The target is ClpS, the bacterial ATP-dependent Clp protease adapter protein.

Target sequence: MPDLPDRADDAEVLSETASKLEKPKLYKVLLHNDDFTTMDFVVFILSHVFSRPEAESIAIMLQVHNEGVGVAGIYPYEIATMKADKATNLAKAREFPLLCTIEEE

Starting nanobody, numbered sequentially along the chain: QVQLVESGGGLVQAGDSLRLACAASGITSSIKAYGWFRQAPGKEREYIARITIKDGTTYYADSVKGRYTISRDNAKNTAYLQMNSLKPEDTANYYCAAAIDRKHSRPRPTEIYWGQGTQVTVSS

Computed backbone of the complex, before any changes:
């Protein structure tokens, strides 16, 4: 099965071909540790909202827990906003205070 | 297992300060963090501050950053929330929470205990 390239790979290709044109901007979606959102929920969000494989979801969850912040994914602005909003709404539904922020790559 | 009792709420004027306390009792040795949340009528609960027990690392929501200070006294099993420059928008029921990690679980589940809340009302 051919996998679609990572959006980071897409940005690299576009950067090479568009050296004289404006590059598309990509945004990181960051998850922040709060000590009141369960580890199981963070893994759930990473796999179901950010489409991470289970092993990556656990690794990113541990990064959030141990380092205070982790990158859930990298996307164009509209998609990054939509995914951050979805994660936030799922957290609110379970009364978790999970903070999702977006920053330019 | 852990019980939390908030105190220090009340009615104050805009611009005033108020200090909330959250006293923990029971099996408190497993508490890894205290948090403060607030909920205004008809609004979702807001996470506003947290302090870790081990190293005192803090978090503040943007809505309160610079005006609120969380602290703790580990000998008394008590967390505090100093609230300065209060605004009518800060009117809410304020809840203390304690996060407990059980060391023997894999992954370690977080248990969260809540107090009953203390009302803060800020009049203009």
């Amino acid at each position: 099965m051919p996998d679609l390239p990572d959006r980071a790979d897409d940005a690299e290709v576009l950067s090479e071909t568009a050296s004289k044109l404006e590059k598309p901007k990509l945004y990181k979606v960051l998850l922040h540790n709060d000590d009141f959102t369960t580890m199981d929920f963070v893994v759930f969000i990473l796999s179901h909202v950010f489409s991470r494989p289970e092993a990556e979801s656990i690794a990113i969850m541990l990064q959030v827990h141990n380092e205070g912040v982790g990158v859930a994914g990298i996307y164009p602005y509209e998609i990054a906003t939509m995914k951050a909003d979805k994660a936030t709404n799922l957290a609110k539904a379970r009364e978790f205070p999970l903070l999702c922020t977006i920053e330019e790559e | 297992q852990v019980q939390l009792v908030e105190s220090g709420g009340g009615l104050v004027q805009a611009g005033d300060s108020l200090r909330l306390a959250c006293a923990a009792s029971g099996i408190t040795s497993s508490i890894k963090a205290y948090g403060w949340f607030r909920q205004a009528p008809g609004k979702e609960r807001e996470y506003i501050a947290r302090i870790t027990i081990k190293d005192g690392t803090t978090y503040y929501a943007d809505s309160v950053k610079g005006r609120y200070t969380i602290s703790r006294d580990n000998a008394k099993n008590t967390a505090y929330l100093q609230m300065n420059s209060l605004k009518p928008e800060d009117t809410a029921n304020y809840y203390c929470a304690a996060a407990i990690d059980r060391k023997h679980s894999r992954p370690r589940p977080t248990e969260i205990y809540w107090g009953q809340g203390t009302q803060v009302t800020v009049s203009s």

Every structure and effect described here is computed from a prediction of the complex, not measured.

## Round 1: K32R

Q: What happens when the binder's CDR1 lysine becomes arginine, K32R?

A: Predicted binding is improved, and this design becomes the parent. The starting nanobody has no reliable placement on ClpS. Now R32 lies against target D35 and H65, forming a salt bridge with the first and a hydrogen bond to the backbone of the second. Arginine's broad, charged tip probably helps it span both.

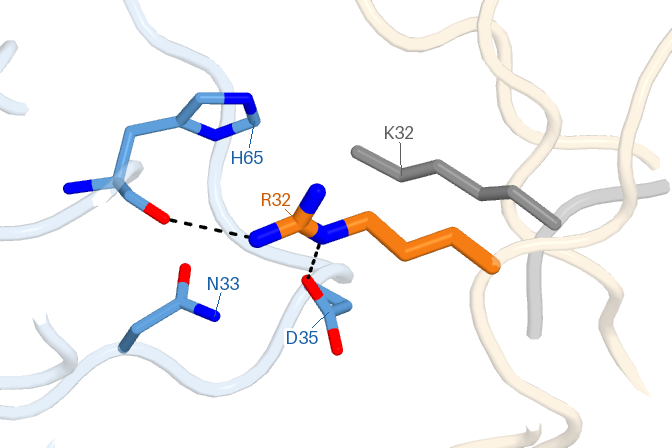
K32R beside target N33, D35 and H65, with the old side chain gray, the new one orange and target residues blue. The close-ups each come from a single predicted structure, whose polar contacts are dashed; the description keeps to bonds found in a majority of the models.

## Round 2: D101I and P107Y

Q: How does CDR3 respond to D101I together with P107Y?

A: Predicted binding is greatly improved, and both mutations are carried forward. Neither original residue holds a steady contact, nor does I101, but Y107 settles against I58 on a target helix, a suitably nonpolar partner for its ring.

Elsewhere, binder R45 and R50 gain hydrogen bonds to target E95 and the D34 backbone, respectively, and binder P109 meets target M39. Binder R32 and A99 stop packing against target D35 and F36. The tyrosine is the more visible explanation, but the two mutations cannot be separated.

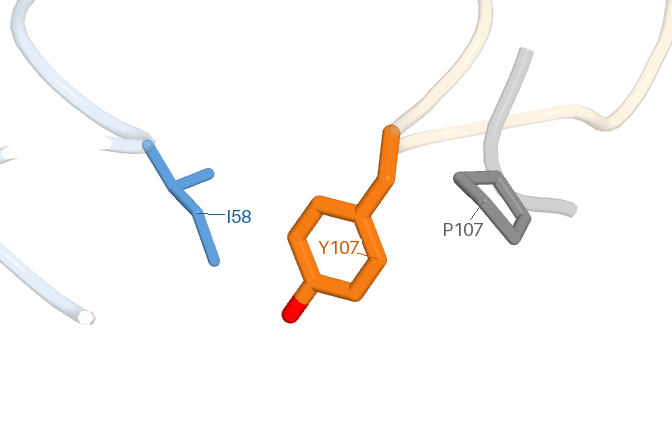
P107Y near target I58, with the old binder laid onto the new pose.

## Round 3: Y34F and T110S

Q: What if Y34F removes a hydroxyl from CDR1 while T110S removes a methyl from CDR3?

A: The pair leaves predicted binding greatly reduced, so the parent stays. Either ring at position 34 only grazes target F36. T110 rests against target H65, whereas S110 hydrogen-bonds to the target's M39 backbone, and binder R50 loses its bond to the target's D34 backbone. Either mutation could be responsible.

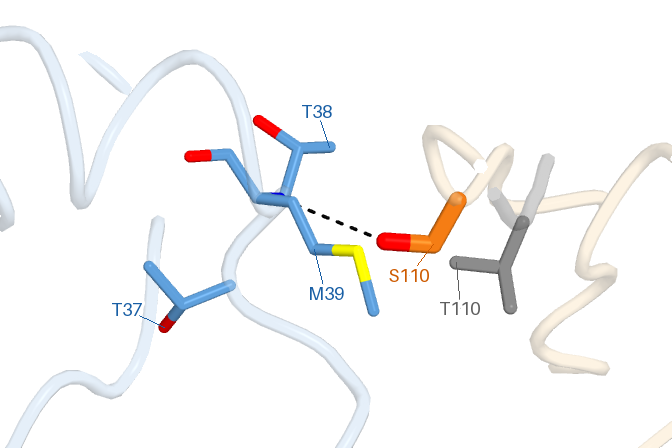
T110S with target T37, T38 and M39, the old binder superimposed on the new pose.

## Round 4: R32K

Q: With CDR3 now altered, what does the reversal R32K do?

A: Predicted binding is sharply reduced, and R32 is retained. Lysine keeps the salt bridge to target D35 and a hydrogen bond to H65, but misses the H65 backbone. Binder R50 loses its bond to the target's N33 backbone, and binder R45 trades hydrogen bonds with target E95 for a salt bridge. New contacts, including binder Y107 with target D40, do not compensate. Positive charge alone seems insufficient here.

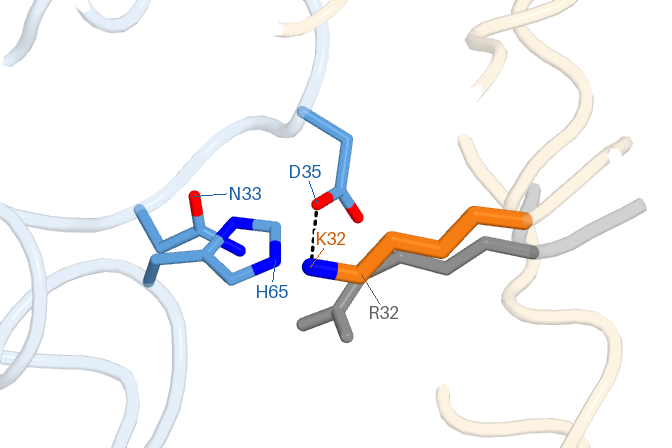
R32K among target N33, D35 and H65.

## Round 5: I53V and T110S

Q: How does T110S fare alongside I53V in CDR2?

A: Predicted binding is reduced, and neither is kept. Position 53 has no lasting contact in either form. S110 only brushes target M39 and H65, giving up threonine's packing, and binder R45 loses a bond to the target's E95 backbone. Looser contact may matter, though an indirect effect of V53 remains possible.

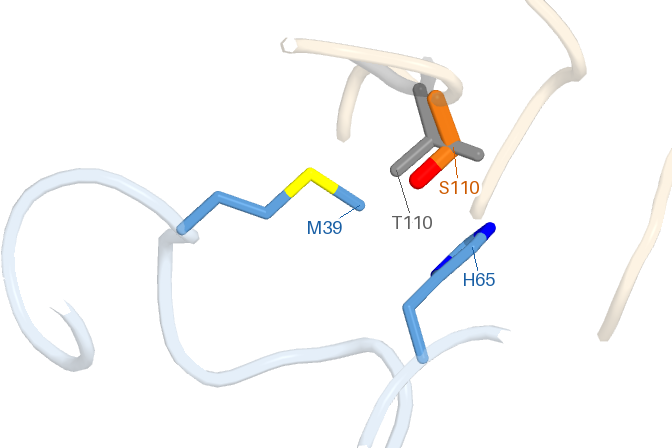
T110S beside target M39 and H65.

## Round 6: R32L and R50K

Q: What follows from replacing two arginines, with R32L in CDR1 and R50K in CDR2?

A: The result is reduced predicted binding, so both arginines stay. Leucine cannot reproduce R32's polar bonds to target D35 and H65. K50 keeps the salt bridge to target D35 and the packing on F36, but loses R50's hydrogen bonds to the N33 and D34 backbone. Binder Y47 also loses its bond to that backbone. This acidic target loop appears to suit side chains with several hydrogen-bond donors.

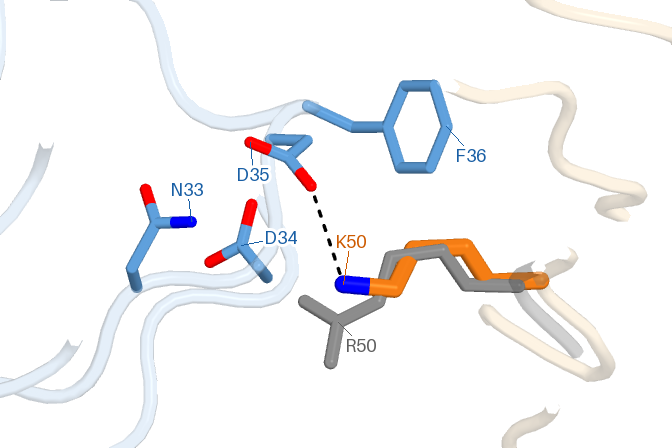
R50K facing target N33, D34, D35 and F36.

## Round 7: A33S and Y34R

Q: What does a more polar CDR1, with A33S and Y34R, bring?

A: Predicted binding is reduced, and the parent stands. S33 adds a hydrogen bond to target D35 and contact with F36, while R34, like the tyrosine, hardly reaches F36. Among other shifts, binder R50 loses its bond to the target's D34 backbone and binder P109 leaves target M39. The local gain may come at the expense of the wider fit.

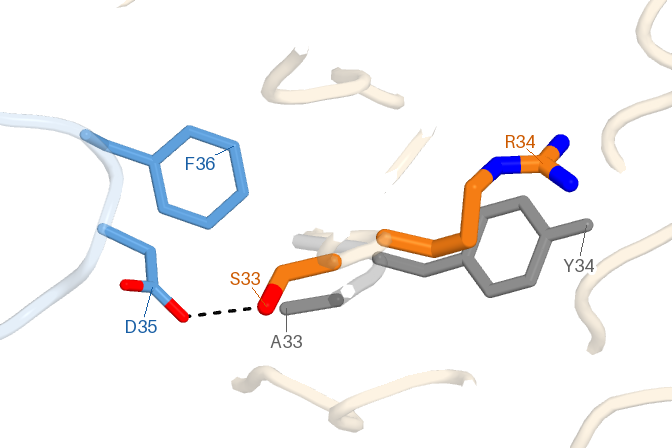
A33S and Y34R next to target D35 and F36.

## Round 8: I112L

Q: What is the effect of moving one side-chain branch in CDR3, with I112L?

A: Predicted binding is greatly reduced, and isoleucine stays. Both residues sit against target F36 and T38, and leucine even adds F96, so the contacts do not explain the result. Isoleucine's branching near the backbone may help shape the loop.

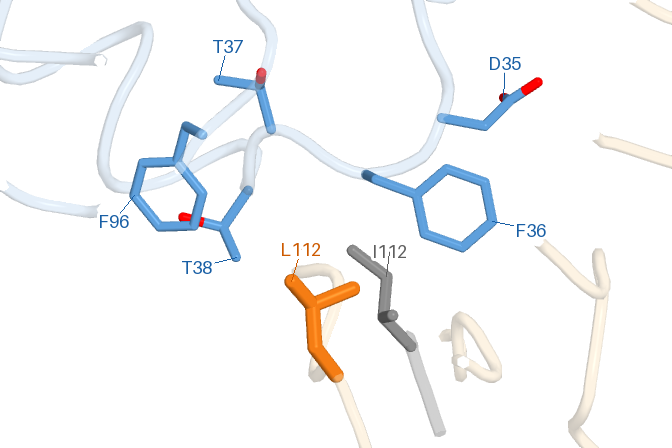
I112L with target D35, F36, T37, T38 and F96.

## Round 9: R32K and K54S

Q: How does R32K behave when paired with K54S in CDR2?

A: Again predicted binding is strongly reduced, and the pair is dropped. Position 54 makes no steady contact before or after. As in round 4, K32 misses the target's H65 backbone and binder R45 loses hydrogen bonds to target E95, although binder Y107 now reaches target L62. R32K alone could account for the outcome.

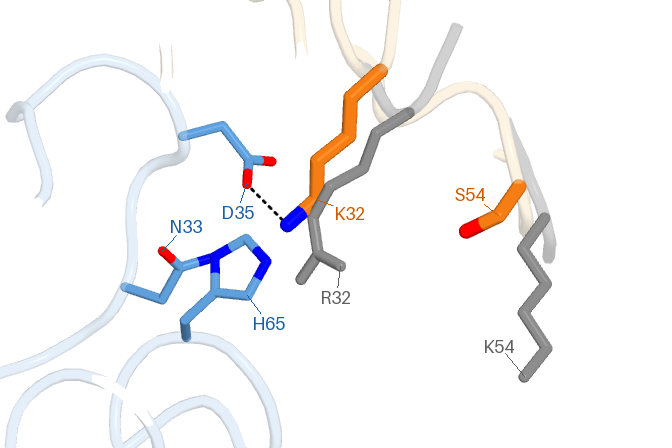
R32K and K54S, shown with target N33, D35 and H65.

## Round 10: A33T

Q: What does A33T do on its own in CDR1?

A: It gives reduced predicted binding, so alanine remains. Threonine hydrogen-bonds to target D35 and touches F36, but binder Y47 and R50 both lose their bonds to the target's D34 backbone. Together with round 7, this suggests that a larger, polar residue here disturbs its neighbors' hold on the loop.

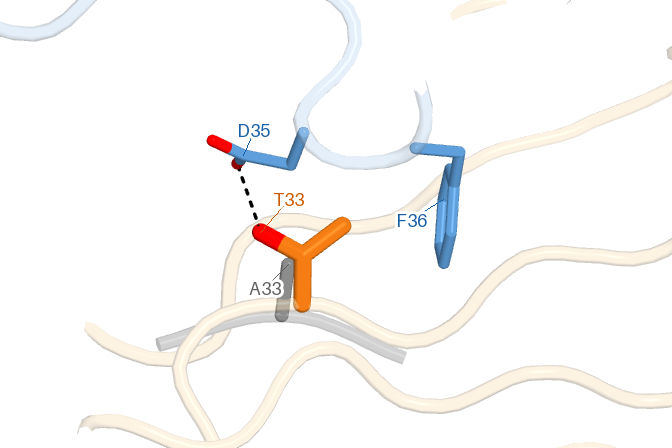
A33T beside target D35 and F36.

## Round 11: P109K and I112F

Q: Suppose CDR3 takes both P109K and I112F. What then?

A: Predicted binding is greatly reduced, and both are discarded. In the parent, P109 nestles against target M39, L62 and H65, and I112 against F36 and T38. The variant cannot be placed with confidence. A charge on that largely nonpolar patch or a bulky ring beside target F36 could each be the cause.

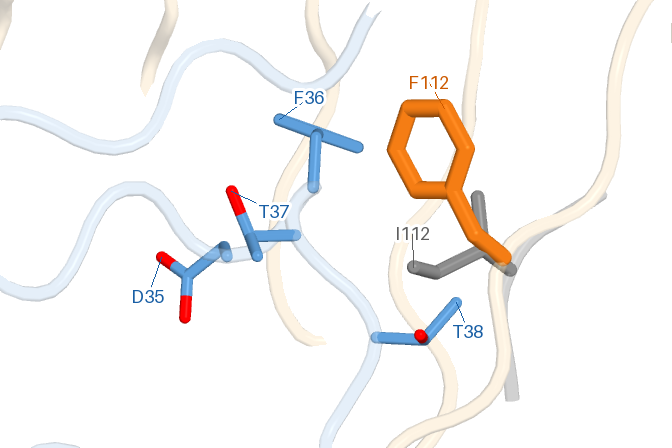
I112F near target D35, F36, T37 and T38, with the variant laid onto the parent's pose.

## Round 12: G35R and T52L

Q: What comes of G35R in CDR1 combined with T52L in CDR2?

A: The parent stays, because predicted binding is severely reduced. Binder G35 and T52 lie just within reach of target F36 and D35, respectively, and after mutation no dependable pose emerges. Light contact need not mean spare room, and arginine may crowd a space that glycine leaves open.

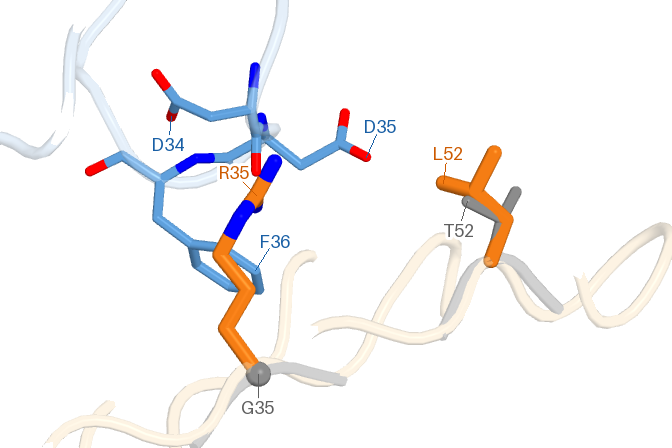
G35R and T52L overlaid on the parent's pose, with target D34, D35 and F36.

## Round 13: H104D and T110S

Q: What happens when T110S is joined by another CDR3 mutation, H104D?

A: Predicted binding is improved, making this the new parent. Position 104 has no steady target contact either way, and S110 gives up threonine's contact with target H65. Binder Y107 gains target L62, while binder R32 loses its salt bridge to target D35 and its bond to the H65 backbone. Binder R45 also loses a hydrogen bond to target E95.

These contacts do not readily explain the gain. T110S has now accompanied both outcomes, so its partner mutation probably matters, but H104D is not tested alone.

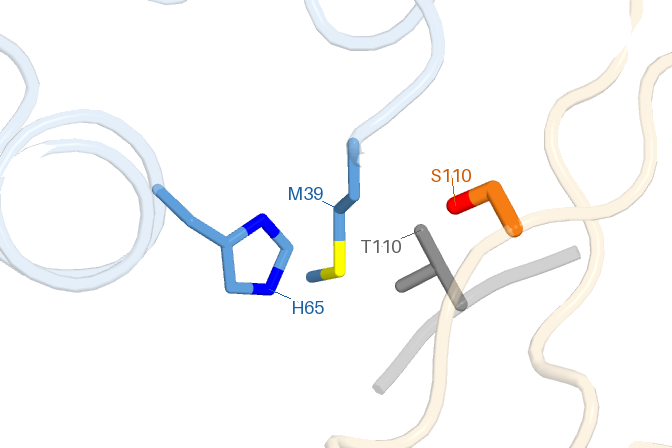
T110S shown with target M39 and H65.

## Round 14: Y34F and R106G

Q: How does this parent take Y34F in CDR1 with R106G in CDR3?

A: Predicted binding is greatly reduced, and neither is adopted. Position 34 still only skims target F36, and position 106 has no stable contact, so the interface offers no clear reason. Both pairs containing Y34F fare poorly, hinting at a role for the hydroxyl, though glycine could also loosen CDR3.

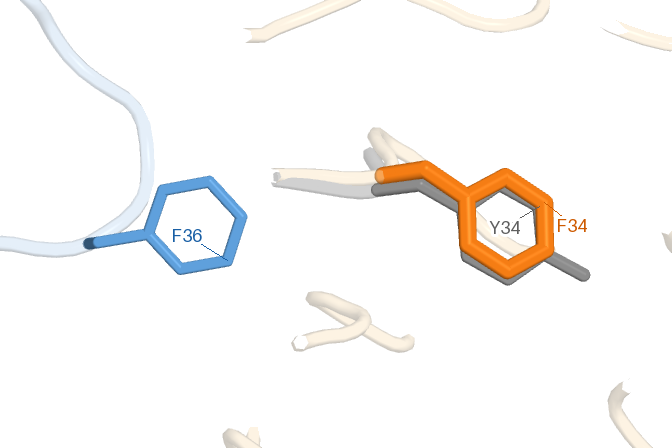
Y34F beside target F36.

## Round 15: A98K and A99V

Q: What if two CDR3 alanines grow, through A98K and A99V?

A: Predicted binding is sharply reduced, and the alanines stay. In the current parent, A99 presses against target F36 and A98 lightly touches it. The variant finds no convincing placement, perhaps because the added bulk or charge distorts the space around that ring.

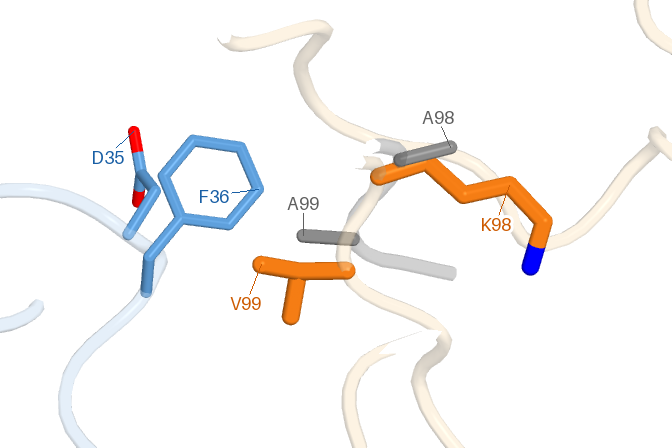
A98K and A99V overlaid on the parent's pose, with target D35 and F36.

## Round 16: Y34I and G35Y

Q: What does shifting the CDR1 tyrosine along by one, with Y34I and G35Y, produce?

A: It produces greatly reduced predicted binding and is not kept. Both original residues sit at the edge of target F36, and the variant's pose is too uncertain to assign contacts. As in round 12, a large residue replaces binder G35, which fits crowding without isolating it.

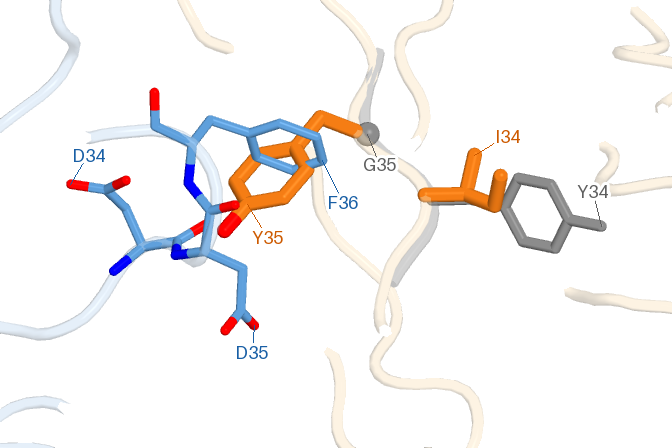
Y34I and G35Y near target D34, D35 and F36, with the variant set onto the parent's pose.

## Round 17: A99F and P109Y

Q: How do two aromatic mutations in CDR3, A99F and P109Y, fare?

A: Predicted binding is greatly reduced, leaving the parent in place. A99 and P109 fit against target F36 and M39, respectively, whereas the variant has no trustworthy pose. Aromatic rings suit such partners chemically, so size or altered loop shape is the likelier problem.

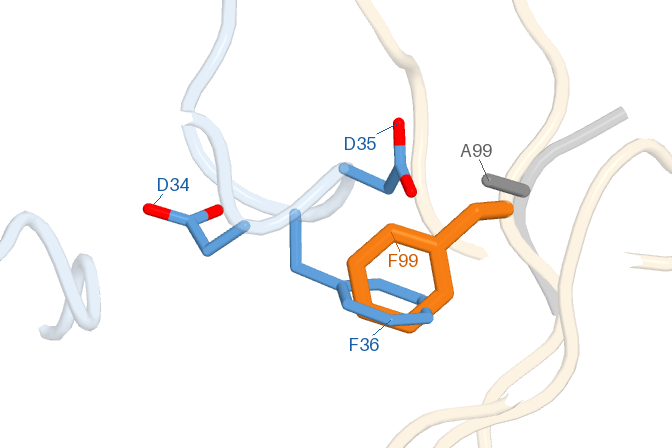
A99F superimposed on the parent's pose, with target D34, D35 and F36.

## What ClpS wants from a binder

The best design comes from round 13 and carries K32R, D101I, H104D, P107Y and T110S. Its predicted binding is greatly improved over the start, and its modelled interface is moderately confident.

Final sequence: QVQLVESGGGLVQAGDSLRLACAASGITSSIRAYGWFRQAPGKEREYIARITIKDGTTYYADSVKGRYTISRDNAKNTAYLQMNSLKPEDTANYYCAAAIIRKDSRYRPSEIYWGQGTQVTVSS

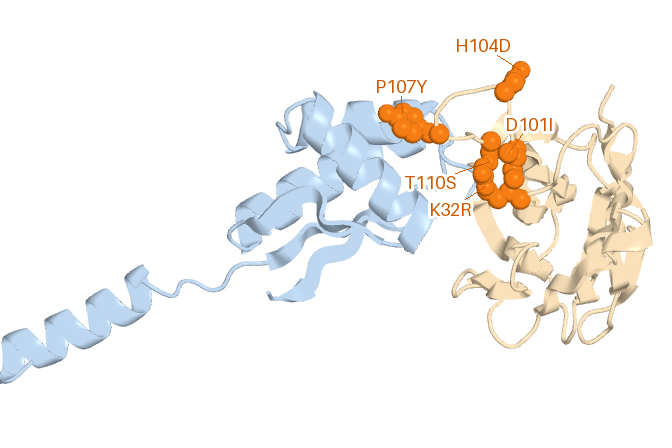
The final complex, with the target pale blue, the binder pale orange and side chains that differ from the start as orange spheres.

The predictions favor a close fit around target F36. The binder surrounds it with aromatic framework residues F37 and Y47, which also meet target P97, along with small A97 and A99 and branched I112. Even leucine is a poor substitute at 112.

Along the target's N33 to D35 loop, they favor hydrogen-bond donors and positive charge: binder Y47 and R50 bond to the backbone, R50 pairs with D35, and a small A33 fits alongside. Binder R45 supplies another salt bridge, to target E95. At binder position 32, beside target H65, arginine is preferred to lysine, although its polar bonds do not persist in the final model.

On the target's helices, the favored contacts are nonpolar, with binder Y107 against I58 and L62 and compact P109 against M39.

The predictions argue against enlarging binder A33 and, on the evidence of paired mutations only, against replacing Y34 or adding bulk at G35, A98, A99 or P109. They favor preserving the fit around the target's F36 loop over adding individual contacts to it.